# Side-chain requirements for a minibinder against a Synechococcus TNase-like domain

A protein surface that mixes nonpolar side chains, exposed backbone and charged groups poses a problem of balance. A binder gains by shielding the nonpolar parts from water, but must compensate the polar groups that it buries along with them. The site studied here, on a TNase-like domain-containing protein from an unclassified Synechococcus, was such a surface.

Target sequence: MLIAALASVLIASCYDGDTCTTSAGEKIRLACINTPEMRGKRADPVPAKAARDYLWSLVVGRQVSLRRITRDRYSRTVGELFLNGSNVQQQMVASGHAAIYWKYAHQCPWTR

Starting minibinder of 78 residues: EVSLEEFLRALKRLYEETKKILEDDPDDEKYKEALRLLKVLIERIEKGDKEIYERWKKIAETMPPGMFLEFLKREVER

Co-folded model of the target and the binder:
């Protein structure tokens, strides 16, 4: 029932569909989902930009709740964002912009 | 809790990230408008206008998705 300690943060930017930066400079990798890549060998920029734009519209400039799960090897906080009690990762999947990343789905209760 | 200084830092980060988006997509009208609005509002806050922050603070937890650009637009138009 209780989620691990949630902290309120201000989202300053999102530069793709699963990564944002807070006003304090903390990089948040959205847990349990994948979105299309903006760059690299497997880049798919049209749906990647659509996913970024959708996430941007949901969270940028807002004070959101963050459940910190772990840190990855790139020093990003892997976590879940909540907006008015609604799970942002779930919204990204429901919109069709993200897919559940089943390898790590155990980190996210809503995937069960 | 978010402070005025933290809010200003967030606007500046957003401004810089929006510039990066426009480098890749220079014709994106949404981000061009965001950049213009952010520049005006950052300058007003730096000159001492606290009212933008106070109004944002009241709505920051309850603002509907997609409404942040509209908030910025209304503030510029005041």

All structures and changes in binding described below were computed, and none was measured in the laboratory.

In the starting model, binder helix 1 ran from target strand residues L10, A12 and S13 toward target K49 and R52. Helix 2 met target D53 and W56, while helix 3, the following loop and helix 4 lay along target W56 to Q63. In each round, a script altered the best design so far, called the current lead. Residues belong to the binder unless marked as the target's.

## 1. A10->Y

The small A10 of helix 1 sat against target L10, A12 and S23. As a result of A10->Y, much of the predicted affinity was lost. The variant could not be placed reliably on the target, perhaps because a rigid ring did not fit where a methyl group had been.

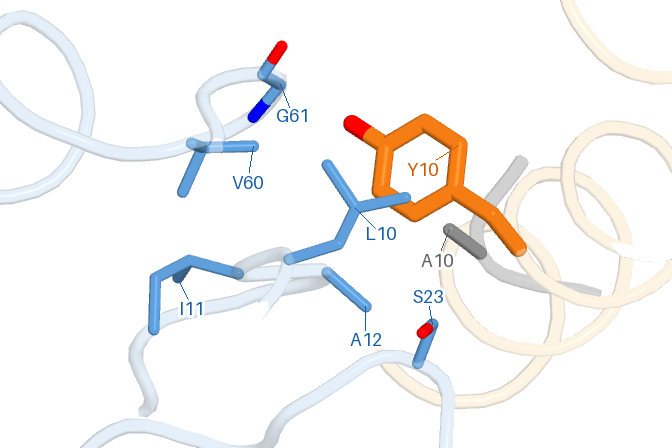
A10->Y beside target L10, A12 and S23, with the old side chain gray, the new one orange and target residues blue. The close-ups each come from a single predicted structure, whose polar contacts are dashed; some don't hold up in repeat predictions, and the text doesn't count them.

## 2. F68->I

F68, in helix 4, rested on target V60 and G61. The affinity prediction for F68->I showed no real departure from the current lead, which was retained. Isoleucine touched target W56 and G61, and A60 and E61 picked up target Q63, while K30 left target W56. An aromatic ring thus seemed dispensable here.

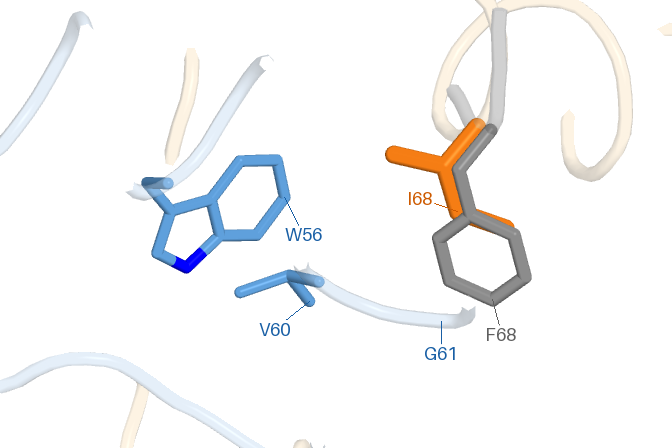
F68->I with target W56, V60 and G61.

## 3. A10->E

This change put a charge in place of the alanine facing target L10, A12 and S23. The A10->E variant was expected to bind far less tightly than the current lead. No dependable binding mode emerged, plausibly because a carboxylate is costly to bury among mostly nonpolar neighbours.

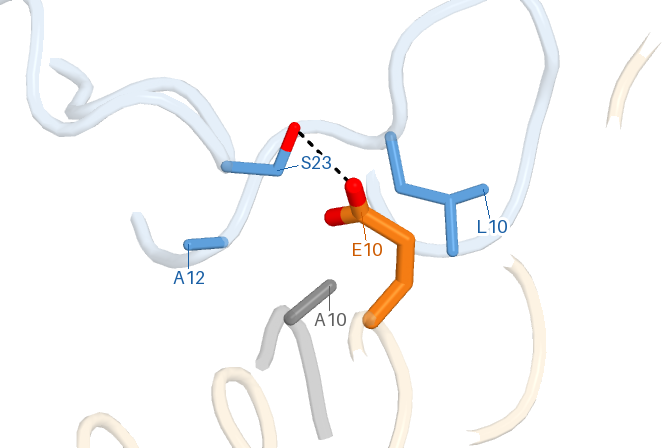
A10->E with target L10, A12 and S23.

## 4. Y31->V + W56->L + M63->Y

Y31 in helix 2 hydrogen-bonded to target D53 and lay against target W56. The binder's own W56, in helix 3, touched target L10 and bonded to the backbone of target G61, while loop residue M63 made a backbone hydrogen bond to target R62. According to the structural model, the three changes greatly decreased binding. The variant's placement was uncertain. Removing two hydrogen-bonding aromatic side chains was a plausible cause, although no change was isolated.

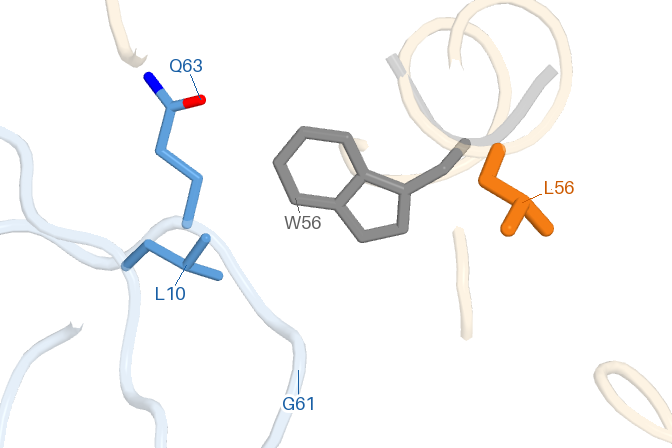
W56->L, with the variant laid onto the earlier design's pose, beside target L10, G61 and Q63.

## 5. L14->N

L14, in helix 1, made nonpolar contact with target W56 and V60. The predicted complex bearing L14->N was far tighter, and the variant became the current lead. Asparagine lay against target A12 and hydrogen-bonded to its backbone. Elsewhere, R13, E17 and A60 gained contacts with target G25, Y15 and Q63 respectively, and P64 lost its bond to target R62. The short amide probably satisfied a strand backbone group that leucine could not.

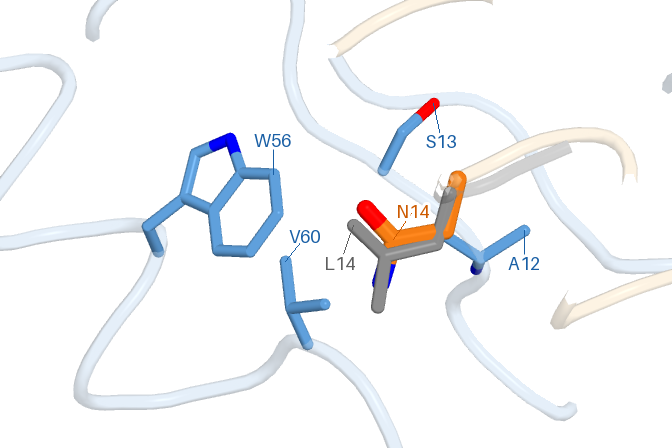
L14->N with target A12, S13, W56 and V60.

## 6. R9->K

R9, in helix 1, only grazed target S23. With R9->K, predicted affinity was neither gained nor lost, and the change was not kept. Lysine remained just as peripheral and preserved the charge, which probably explained the tolerance.

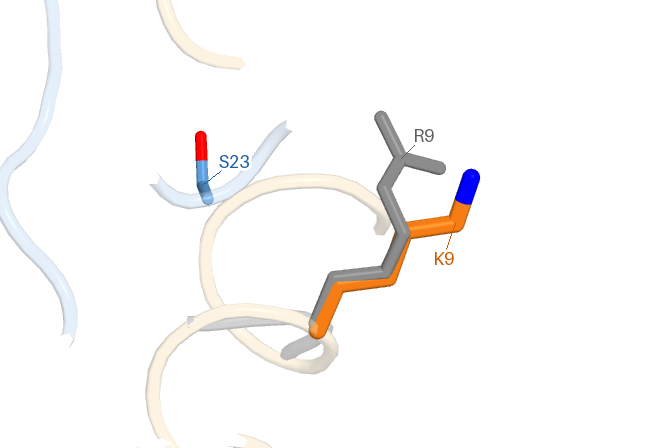
R9->K with target S23.

## 7. K30->G

K30, in helix 2, made marginal contact with target D53 and W56. The affinity prediction for K30->G was a decline from the current lead. Glycine made no lasting contact, but so little had been lost that destabilization of the helix was a reasonable alternative explanation.

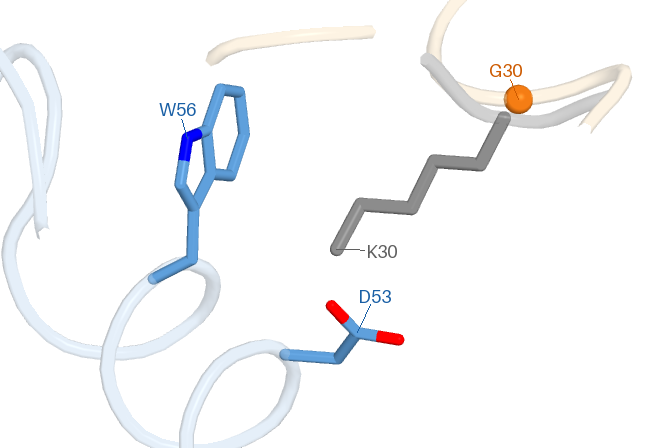
K30->G with target D53 and W56.

## 8. N14->Q

This change added one methylene to the side chain bonded to the backbone of target A12. The N14->Q variant was expected to bind far less tightly than the current lead. Glutamine lost that bond and lay on target W56 and V60, as leucine had. The amide apparently needed a particular reach.

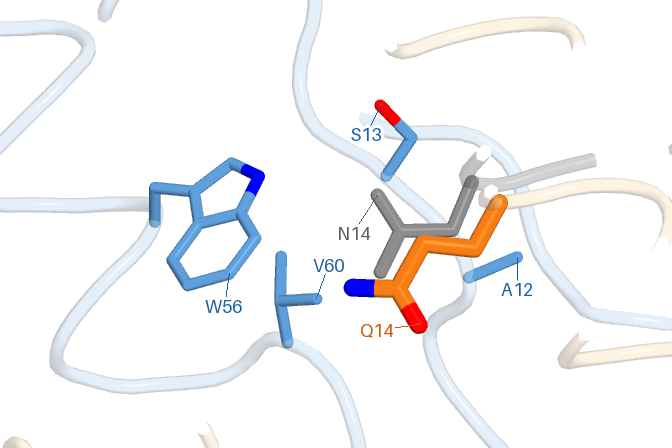
N14->Q with target A12, S13, W56 and V60.

## 9. N14->F + W56->H + F68->V

N14 had engaged target A12, binder W56 had met target L10 and G61, and F68 had covered target V60 and G61. According to the model, replacing all three sharply decreased binding. The binder shifted, with V2 and A10 leaving target L10. F14 touched target A12, V60 and G61 without the hydrogen bond, H56 had no stable partner, and V68 met target W56. Losing two bonds to the target backbone may have mattered, but the effects could not be separated.

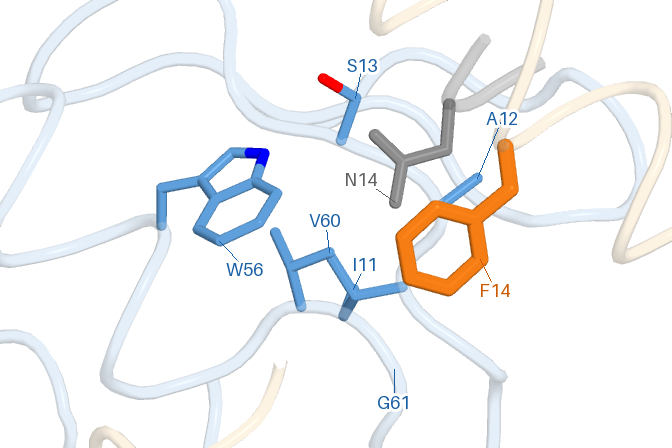
N14->F with target A12, V60, G61 and their neighbours.

## 10. L41->F + A60->P + F68->L

L41 in helix 2 had no regular target contact, loop residue A60 bonded backbone to backbone with target Q63, and F68 lay on target V60 and G61. The complex bearing these changes was predicted to be looser than with the current lead. F41 stayed out of contact, P60 and E61 let go of target Q63, and L68 kept only target G61. Proline, which is rigid and lacks an amide hydrogen, may have distorted the loop, although it was not tested alone.

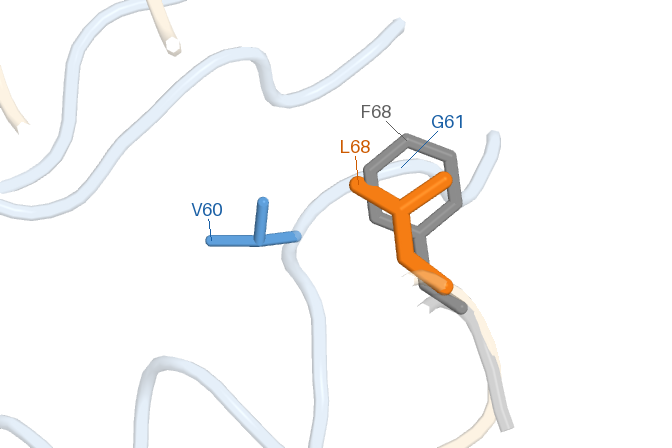
F68->L with target V60 and G61.

## 11. F7->L + Y31->L + F68->A

F7 in helix 1 brushed target L10, Y31 hydrogen-bonded to target R52 and D53 while touching target W56, and F68 covered target V60 and G61. As a result of the three changes, predicted affinity fell steeply. L7 remained marginal, L31 kept only packing against target R52, and A68 scarcely reached target V60. The loss of aromatic bulk and of the tyrosine's hydrogen bonds offered a likely joint explanation.

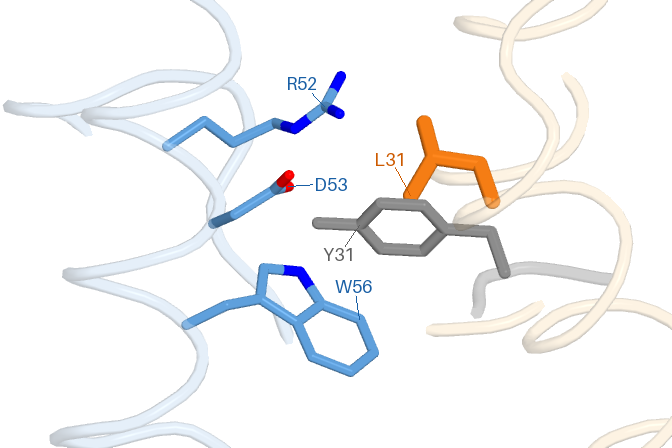
Y31->L with target R52, D53 and W56.

## 12. I21->Y

I21, late in helix 1, leaned on target R52. The affinity prediction for I21->Y was a large decline from the current lead. Tyrosine still touched target R52, while D28 gained a salt bridge to target K49 and E17 left target Y15. These contacts did not explain the size of the loss.

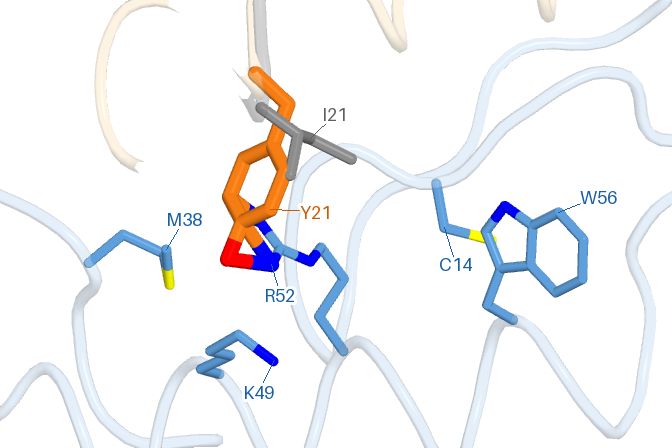
I21->Y with target K49, R52, W56 and their neighbours.

## 13. P64->G

Loop residue P64 lay at the fringe of target R62. The P64->G variant was expected to bind less tightly than the current lead. The contact was unchanged, so the cost may have come from glycine's unusual flexibility in a loop that bound largely through its backbone.

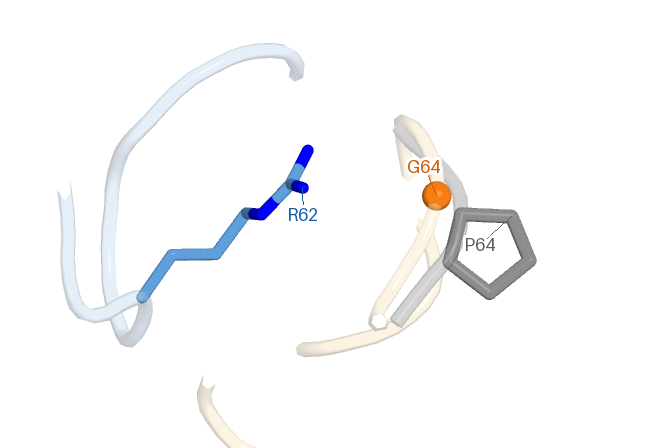
P64->G with target R62.

## 14. E17->K

E17, in helix 1, lay against target S13 and Y15. According to the model, E17->K increased binding, and it was carried forward. Lysine touched target S13 and W56, and I21 also reached that tryptophan, although R13 left target G25. The long cationic side chain may have suited the aromatic ring better than a carboxylate could.

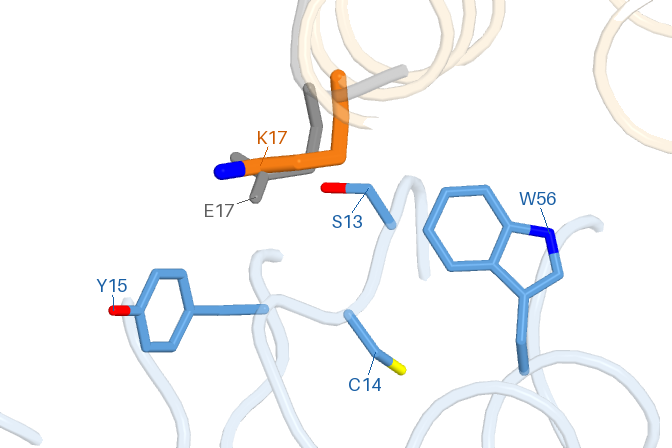
E17->K with target S13, C14, Y15 and W56.

## 15. A10->M + M67->E + L69->E

A10 still faced target L10, A12 and S23, whereas M67 and L69 in helix 4 had no persistent contact at this stage. The complex bearing all three changes was predicted to be tighter, and this variant became the current lead. M10 touched target L10, A12 and G61, and E6 gained a hydrogen bond to target S23. E67 made no stable contact, and E69 skimmed target W56 and S57. Flexible, nonpolar methionine may have fitted where tyrosine and glutamate had not, but it was never tested alone or in the same background.

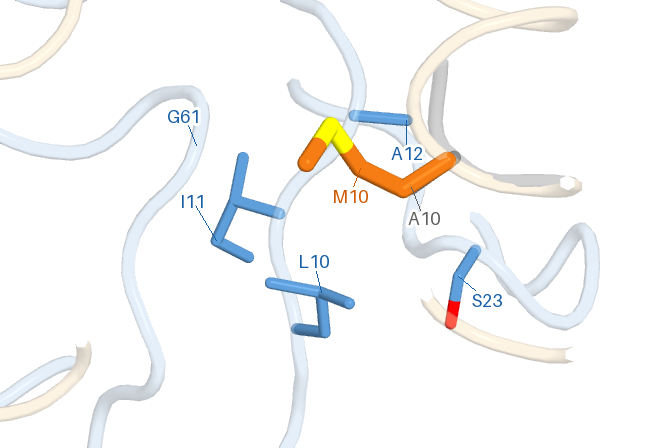
A10->M with target L10, A12, S23 and G61.

## 16. E69->M

E69 lay just within reach of target W56 and S57. Following E69->M, predicted affinity was neither gained nor lost, and the current lead stood. Methionine found no stable partner, suggesting that this position contributed little.

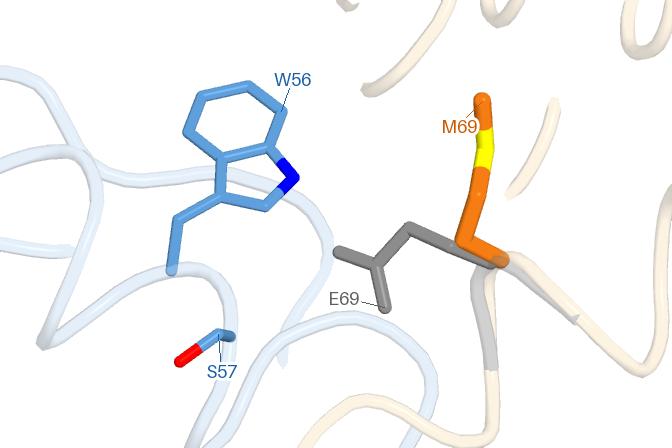
E69->M with target W56 and S57.

## 17. R13->K + A60->G + E69->A

R13 in helix 1 touched target A12 and S23 and bonded to the latter's backbone, A60 bonded to target Q63, and E69 grazed target W56 and S57. The affinity prediction showed no real departure from the current lead, and the changes were dropped. K13 kept the packing without the bond, G60 and E61 lost target Q63, and A69 had no lasting contact. Unless the effects cancelled, the lost interactions were dispensable.

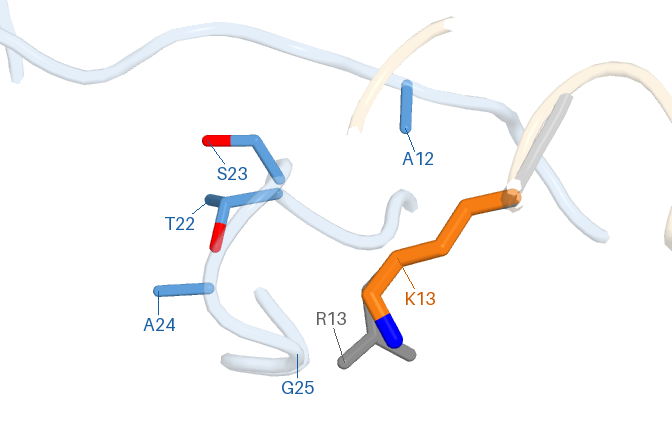
R13->K with target A12 and T22 to G25.

## 18. P64->D

In the current lead, the backbone of P64 hydrogen-bonded to target R62. The P64->D variant was expected to bind about equally well and was not adopted. Aspartate kept that bond, although M63 lost its own to the same residue. Proline itself therefore seemed unnecessary, consistent with a penalty particular to glycine.

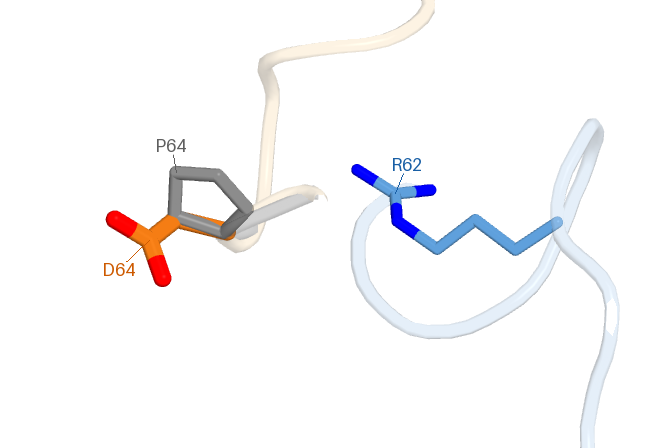
P64->D with target R62.

## The resulting design and the demands of the site

The best design came from round 15 and carried A10->M + L14->N + E17->K + M67->E + L69->E. Its interface was modelled with confidence, and it was predicted to bind far better than the starting design.

Final sequence: EVSLEEFLRMLKRNYEKTKKILEDDPDDEKYKEALRLLKVLIERIEKGDKEIYERWKKIAETMPPGEFEEFLKREVER

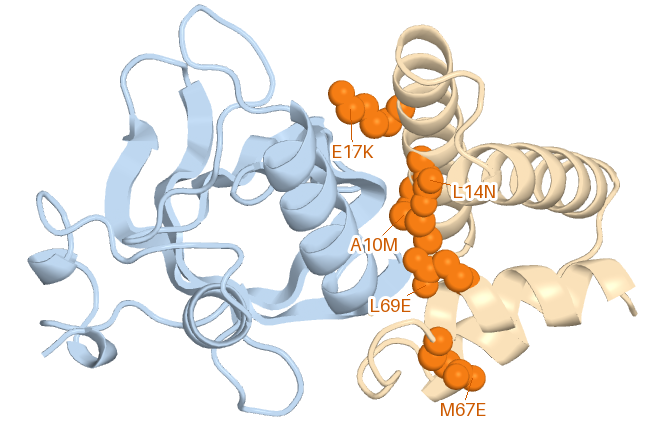
The whole final complex, with the target pale blue, the binder pale orange and side chains that differ from the start as orange spheres.

The predictions favored a first helix closely matched to the target strand. The clearest preference was asparagine at position 14, bonded to the backbone of target A12, over either leucine or glutamine. Lysine was preferred to glutamate at 17, beside target S13, Y15 and W56. Position 10 accepted a small or flexible nonpolar residue, and position 21 did better with isoleucine than with tyrosine.

Beyond that helix, the predictions favored keeping binder Y31 and W56, which combined aromatic packing with hydrogen bonds, although the evidence came only from combined changes. Position 68 accepted phenylalanine or isoleucine near target G61, and the preceding loop supplied backbone bonds to target S57, R62 and Q63. Positions 9 and 69, and probably 13, tolerated the replacements tried. The predictions disfavored tyrosine or glutamate at 10, a longer amide at 14, glycine at 30 or 64, and the removal of several interface aromatics at once.